The target is an MbtH domain protein from the Terrabacteria group.

Target sequence: MDELTQRLSDTQPVEVGGPKPTLEELHTRLTDIGTVFVKFTETRGGTDLGIRLDQEATDLGAADFEQGAGTVHVEGTLILNDDPVRCIADIDLATLKGTGRLVVVEMSEAVG

Starting minibinder sequence: MKEYNGFYYTLREIREKDGELYYNVEVRAEPGDKEPIMAFDVPKSWFKDVKEAEEFVERDIDLMAPRYYRWRASQ

Folding the sequences together gives this model.
């Protein structure tokens, strides 16, 4: 398992990232584009990850994009340092911040 | 690895399980860094050629860079 992925595997602070970290861009990415940026903020300079959404696992049911309220649950994947990883995050729309973590997509390379 | 605006990025073609082609992008603040500060996959079909994909990545770097430099100045 990559050291960065291991470091990001515990639930920790994230925020909406990417080139335009705004509510409107987040909404478009979730509903139209199918990718979203989740930025892990406790690393040096941040670790800003653009994930390909898993539409079945992503839940927008508690979100109000018109009012900028509620939460979204996002899950998605990307290749990070040559390893496939899954990102799981919950984001508060009023702040564009929340918690998230990475999970190794391949089985059990994580020992101990 | 290509240098742009004081950052360093790689762009390589990958094939996902569904057969779709993507460019995998990793951006680093220093060429020897083991940890990217930004990483993402974009569908290859968004671009006519690799040059257009590089321009897209470089635009994303330009938009991200002020936030990175603000963080750096606070250290």
């Amino acid at each position: 398992m990559d050291e960065l992925t291991q470091r990001l595997s515990d639930t920790q602070p994230v925020e909406v990232g990417g080139p335009k970290p705004t509510l409107e861009e987040l909404h478009t990415r979730l509903t139209d584009i199918g990718t979203v940026f989740v930025k892990f903020t406790e690393t040096r300079g941040g670790t800003d990850l653009g994930i390909r959404l898993d539409q079945e696992a992503t839940d927008l049911g508690a979100a109000d994009f018109e009012q900028g309220a509620g939460t979204v649950h996002v899950e998605g994947t990307l290749i990070l340092n040559d390893d496939p990883v899954r990102c799981i995050a919950d984001i508060d729309l009023a702040t564009l911040k929340g918690t998230g973590r990475l999970v190794v997509v391949e089985m059990s390379e994580a020992v101990g | 690895m290509k240098e742009y605006n004081g950052f360093y990025y790689t762009l390589r073609e990958i094939r996902e399980k569904d057969g779709e082609l993507y460019y995998n992008v990793e951006v680093r603040a220093e060429p020897g860094d083991k940890e990217p500060i930004m990483a993402f996959d974009v569908p290859k079909s968004w671009f006519k050629d690799v040059k257009e994909a590089e321009e897209f990545v470089e635009r994303d770097i330009d938009l991200m860079a002020p936030r990175y430099y603000r963080w750096r100045a606070s250290q």

All structures and outcomes here are computed predictions, not laboratory measurements.

Q: The starting binder is the first incumbent, or best design so far. On its fourth strand, Met38 touches target Phe37 and Asp48, while Ala39 pairs backbones with target Asp48 and Gly50. Does the Met38Tyr, Ala39His variant hold on as well?

A: No, it is predicted to hold far less well, and no reliable pose emerges. Bulkier side chains may disrupt the strand pairing, though neither mutation is isolated.

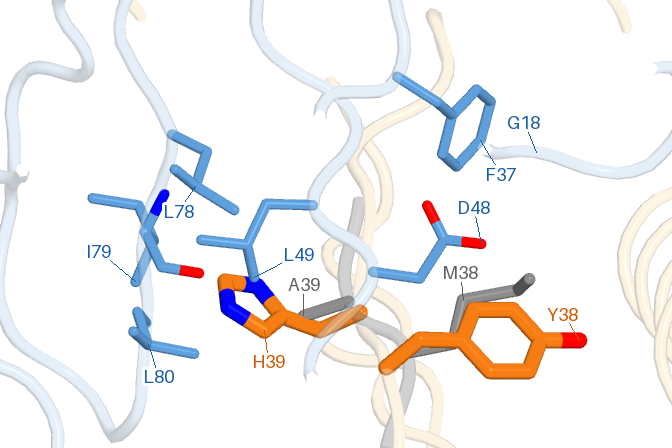
Met38Tyr and Ala39His overlaid on the earlier pose near target Phe37 and Asp48, with old side chains gray, new ones orange and target residues blue. Here and below, any dashes link polar atoms that lie close in one sampled model; the text counts only contacts that most of the models share.

Q: Binder loop residue Glu35 touches target Leu4. On the fourth strand, Asp41 bonds to target Arg52 and the Ile79 backbone. With only Glu35Lys and Asp41Thr, would binding remain the same?

A: No, predicted binding falls steeply. The binder finds no dependable placement, perhaps because it loses two acids, one of them in a salt bridge.

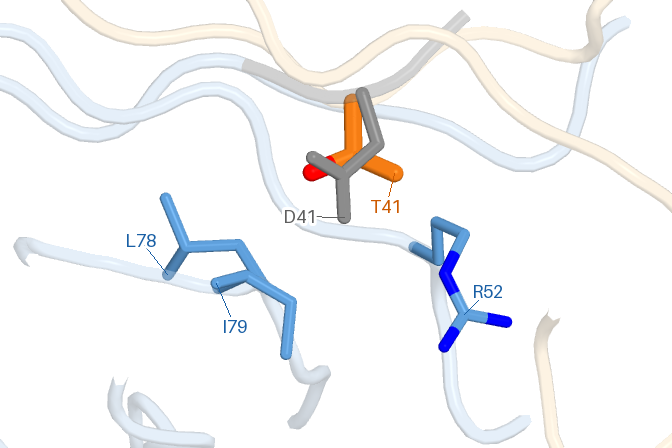
Asp41Thr overlaid on the earlier pose near target Arg52 and Ile79.

Q: Arg12, on the binder's second strand, forms a salt bridge with target Asp82, and binder Glu35 meets target Leu4. How do Arg12Tyr and Glu35Val affect complex formation?

A: They are predicted to leave it about the same, so the incumbent stays. Tyrosine hydrogen-bonds to target Asp82 and valine still meets Leu4, apparently covering both roles.

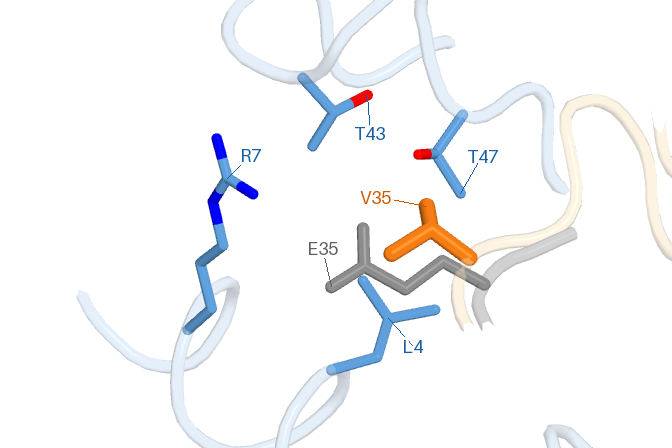
Glu35Val beside target Leu4 and Arg7.

Q: Binder Tyr22, on the third strand, lies against target Arg52, and binder Asp60, in the helix, against target Pro19. Should I worry about Tyr22Arg with Asp60Pro?

A: No, predicted binding improves, and this becomes the incumbent. Proline keeps the target Pro19 contact, and binder Lys17 reaches target Met107. The new arginine sits near target Arg52 despite their like charges. A nonpolar partner may suit target Pro19, but neither mutation can be credited alone.

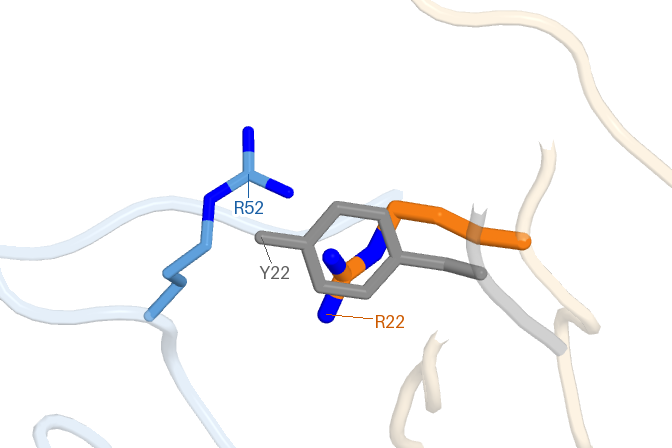
Tyr22Arg beside target Arg52.

Q: Arg67, in the binder's helix, hydrogen-bonds to the target backbone at Gly18 and Pro19 and touches Pro21. Does the Arg67Phe variant hold on as well?

A: No, its predicted hold is weaker. Phenylalanine makes no lasting contact, and other contacts rearrange. Its ring cannot donate those hydrogen bonds, which probably explains the loss.

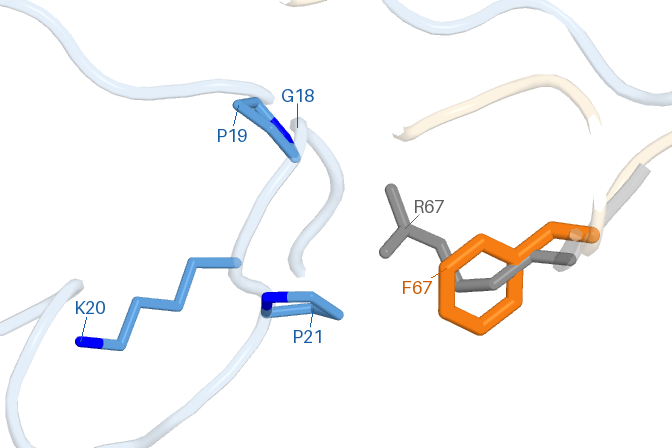
Arg67Phe near target Gly18, Pro19 and Pro21.

Q: Binder Asn24, on the third strand, touches target Ile79 and bonds to its backbone. Binder Phe40, on the fourth, rests against target Phe37 and Gly50. Would binding stay the same with Asn24Met and Phe40Glu?

A: No, it is predicted to drop sharply. No trustworthy pose remains. Losing the hydrogen bond or placing a charge against an aromatic ring could each be responsible.

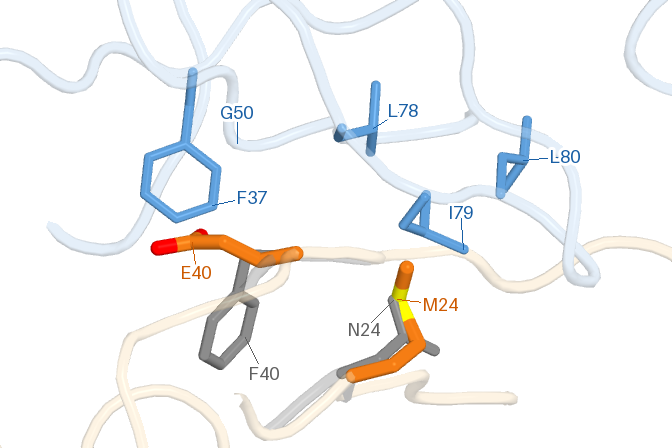
Asn24Met and Phe40Glu overlaid on the earlier pose near target Phe37 and Ile79.

Q: Binder Met38 touches target Phe37 and Asp48, beside the strand pairing made by binder Ala39. Predict the effect of Met38Asn with Ala39His.

A: Complex formation is predicted to be strongly disfavoured, with no settled pose. Histidine is a suspect because the first trial also contains it, but both trials also remove the methionine.

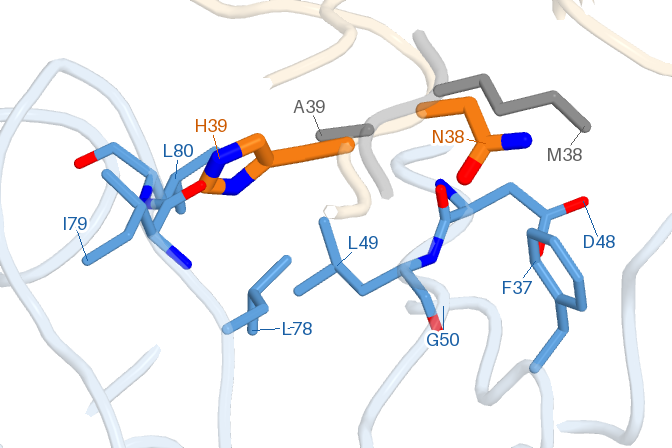
Met38Asn and Ala39His overlaid on the earlier pose near target Phe37, Asp48 and Gly50.

Q: In the incumbent, Glu35 touches target Leu4 and forms a salt bridge with Arg7, while binder Met38 meets target Phe37 and Asp48. Should Glu35Arg with Met38Phe worry me?

A: Yes, predicted binding is far worse, and the placement is uncertain. Arginine may repel target Arg7, or the rigid ring may fit poorly where flexible methionine sat.

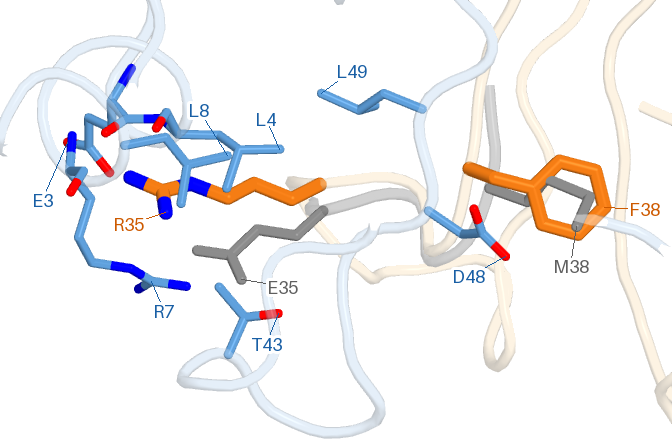
Glu35Arg and Met38Phe overlaid on the earlier pose near target Leu4, Arg7 and Asp48.

Q: Leu63, in the binder's helix, leans on target Pro19. Does the Leu63Val variant keep its hold?

A: Yes, its predicted hold is similar, and the incumbent stays. Valine still reaches target Pro19, which seems sufficient. Contacts elsewhere shift just as with Arg67Phe, suggesting that those shifts do not explain that earlier loss.

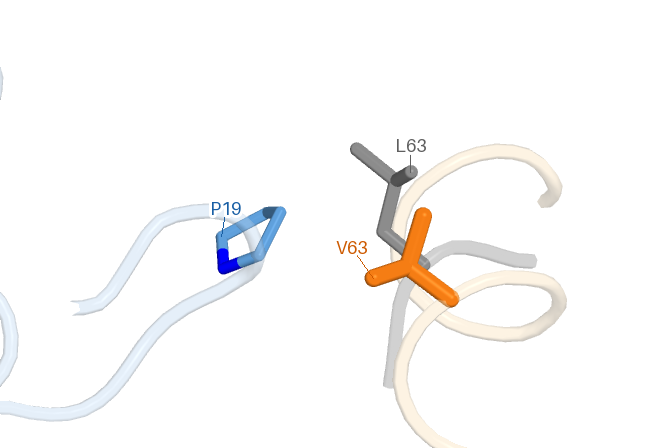
Leu63Val beside target Pro19.

Q: Binder Arg12 pairs with target Asp82, and binder Leu63 touches target Pro19. If Arg12Leu and Leu63Ile were the only differences, would binding remain the same?

A: No, predicted binding decreases greatly. The pose shifts, and neither new residue keeps a stable contact. Since valine is tolerated at binder position 63, the likelier cause is leaving target Asp82 without its polar partner.

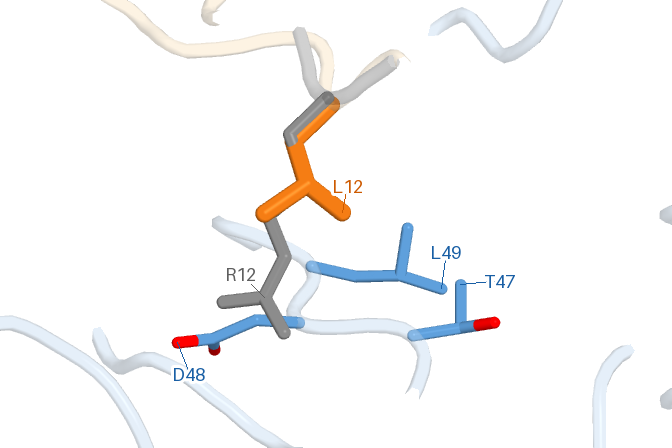
Arg12Leu near target Thr47, Asp48 and Leu49, with the old binder overlaid on the new pose.

Q: Pro36, in the loop before the binder's fourth strand, contacts target Leu4. What does Pro36Ser do to complex formation?

A: It is predicted to be disfavoured. Serine only grazes target Leu4 and nearby residues, and binder Asp41 and Arg67 lose hydrogen bonds to the target backbone at Ile79 and Pro19. Proline's rigidity may help position the strand.

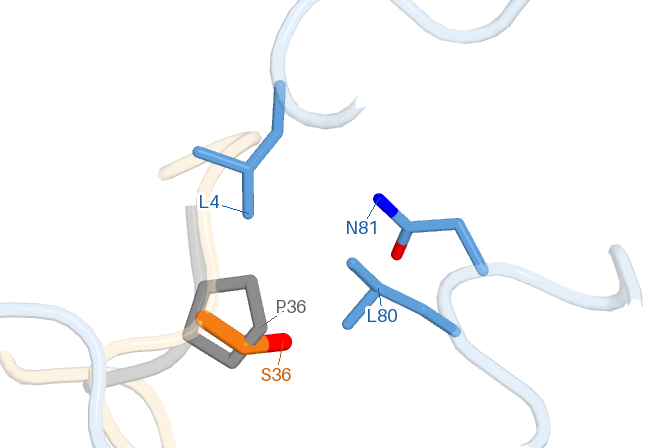
Pro36Ser near target Leu4, Leu80 and Asn81.

Q: Arg12Asn replaces the binder's salt-bridge partner for target Asp82. Should I be concerned?

A: Yes, binding is predicted to worsen greatly. Asparagine finds no steady partner, the pose moves, and packing against target Ile79 is lost. Since tyrosine is tolerated here, the position seems to need both reach and a hydrogen-bond donor.

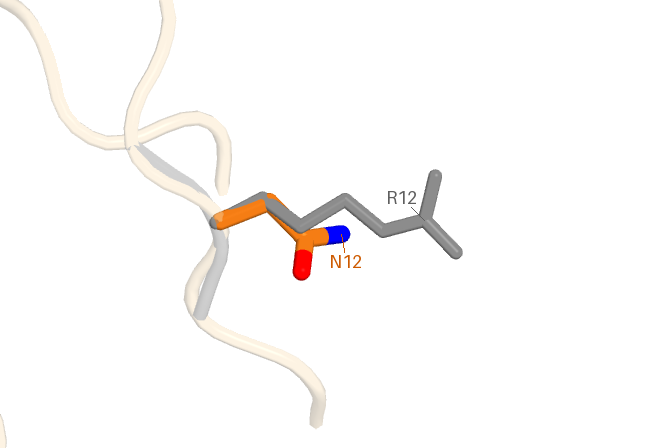
Arg12Asn, with the old binder overlaid on the new pose and no target residue close enough to draw.

Q: Glu16, on the binder's second strand, forms a salt bridge with target Arg52. Does the Glu16Leu variant hold on as well?

A: Yes, it is predicted to hold even better, and it becomes the incumbent. Leucine lies against target Arg52, while binder Asp41 gains packing and a salt bridge there, although some contacts elsewhere lapse. That arginine may prefer a nonpolar neighbour plus one acid to competing acids.

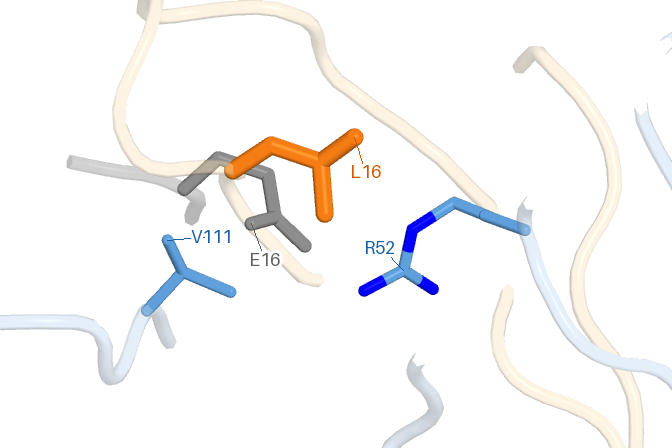
Glu16Leu near target Arg52 and Val111.

Q: Binder loop residue Lys34 hydrogen-bonds through its backbone to target Asn81. With Lys34Ser alone, would binding remain the same?

A: Yes, predicted binding is about the same, and the incumbent stays. Serine keeps the bond, presumably because it needs no particular side chain.

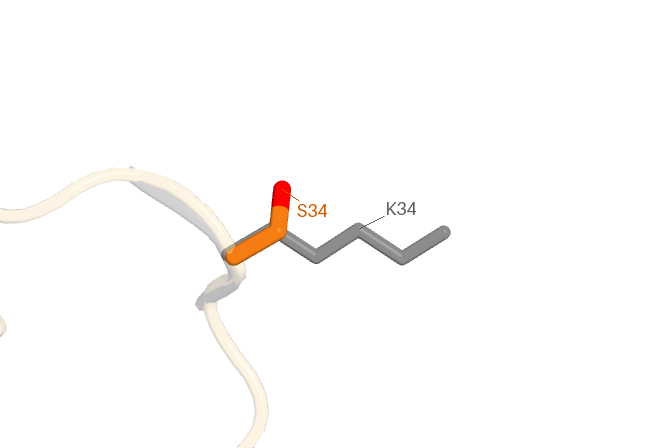
Lys34Ser, with no target residue close enough to draw.

Q: Binder Asn24 hydrogen-bonds to the backbone of target Ile79. Predict the outcome of Asn24Glu.

A: Complex formation is predicted to be strongly disfavoured. Glutamate merely brushes target Ile79, Leu80 and Asn81, and binder Lys34 loses its bond. The site probably needs the amide's hydrogen-bond donor, which both glutamate and the earlier methionine lack.

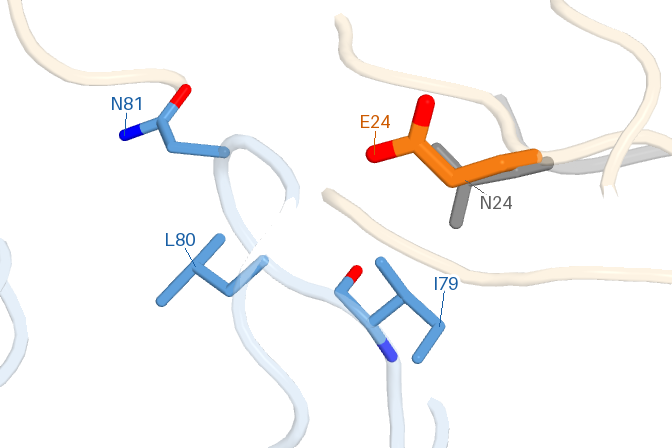
Asn24Glu beside target Ile79, Leu80 and Asn81.

Q: Neither Glu3, on the binder's first strand, nor Glu58, in its helix, steadily contacts the target. Are Glu3Lys and Glu58Asp cause for worry?

A: No, they leave predicted binding essentially alone, and the incumbent stays. Neither replacement engages the target, which likely explains the tolerance.

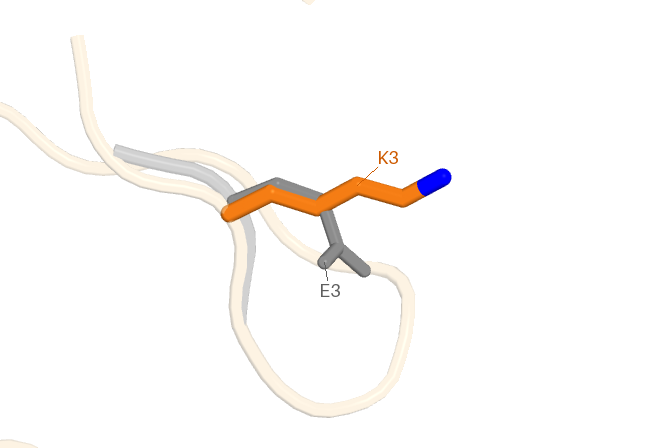
Glu3Lys, with no target residue within drawing range.

Q: Binder loop residue Lys17 skims target Ser108 and Val111, and binder Leu63 rests on target Pro19. Does the Lys17Asn, Leu63Gly variant hold on as well?

A: Yes, its modelled hold is similar, so the incumbent stays. Asparagine touches target Glu109 and Val111 and bonds to the former's backbone, while glycine hardly reaches target Pro19. Gain and loss may cancel, or both may be minor.

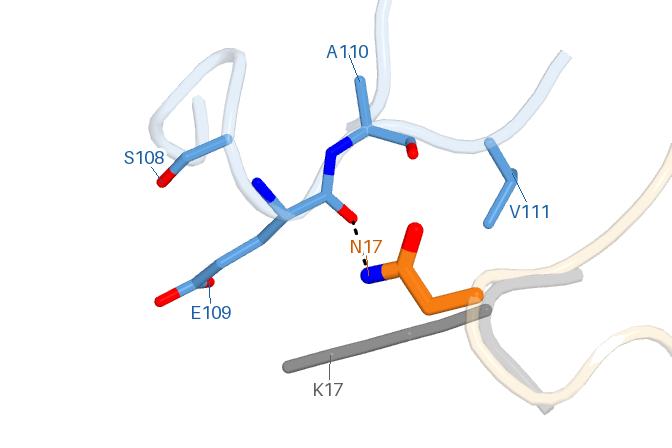
Lys17Asn near target Glu109 and Val111.

Q: Binder Leu16 lies against target Arg52, and binder Glu35 contacts target Leu4 and Arg7. Would binding remain the same with Leu16Glu and Glu35Leu?

A: No, it is predicted to decrease. Binder Glu16 regains its salt bridge to target Arg52 as binder Asp41 loses its own. The new leucine touches target Leu4 and Thr43 but cannot pair with Arg7. Undoing Glu16Leu probably contributes, though the other mutation may too.

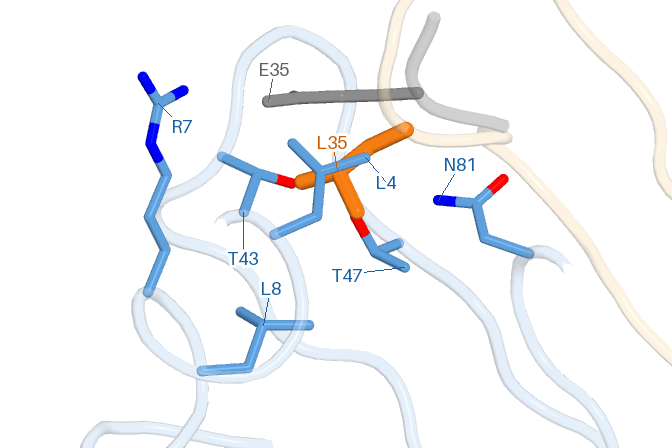
Glu35Leu near target Leu4, Arg7 and Thr43.

Q: Binder Arg67 bonds to the backbone of target Gly18 and touches Pro21. How does Arg67Lys affect complex formation?

A: It is predicted to be about the same, and the incumbent stays. Lysine keeps the hydrogen bond without touching target Pro21, and binder Pro60 slips off target Pro19. Set beside Arg67Phe, this suggests that a long, positively charged donor is what counts.

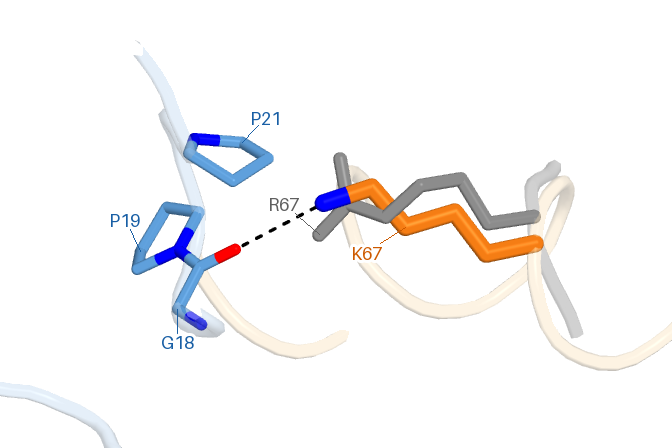
Arg67Lys near target Gly18, Pro19 and Pro21.

The best design carries Glu16Leu, Tyr22Arg and Asp60Pro, and is predicted to bind far better than the start, with a confidently modelled interface.

Final sequence: MKEYNGFYYTLREIRLKDGELRYNVEVRAEPGDKEPIMAFDVPKSWFKDVKEAEEFVERPIDLMAPRYYRWRASQ

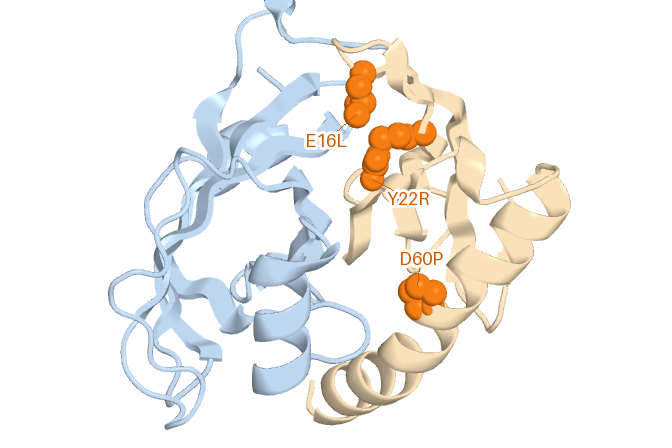
The final complex, with the target pale blue, the binder pale orange and the side chains from Glu16Leu, Tyr22Arg and Asp60Pro as orange spheres.

The predictions favour a binder strand that pairs with target Asp48 and Gly50 through Ile37 and Ala39, supported by binder Pro36, Met38 and Phe40. Around it, they favour a long donor at binder position 12 for target Asp82, an amide at 24 for the target Ile79 backbone, and arginine or lysine at 67 for the target Gly18 backbone. Target Arg52 appears best served by binder Leu16 with Asp41, while binder Arg22 and Pro60 are supported only as a pair.

Binder positions 3, 17, 34, 58 and 63 accept some substitutions. The predictions argue against a short or nonpolar residue at 12, glutamate at 24, serine at 36 and phenylalanine at 67. On the less certain evidence of paired mutations, they also discourage a positive charge at 35 and changes to positions 38 through 41.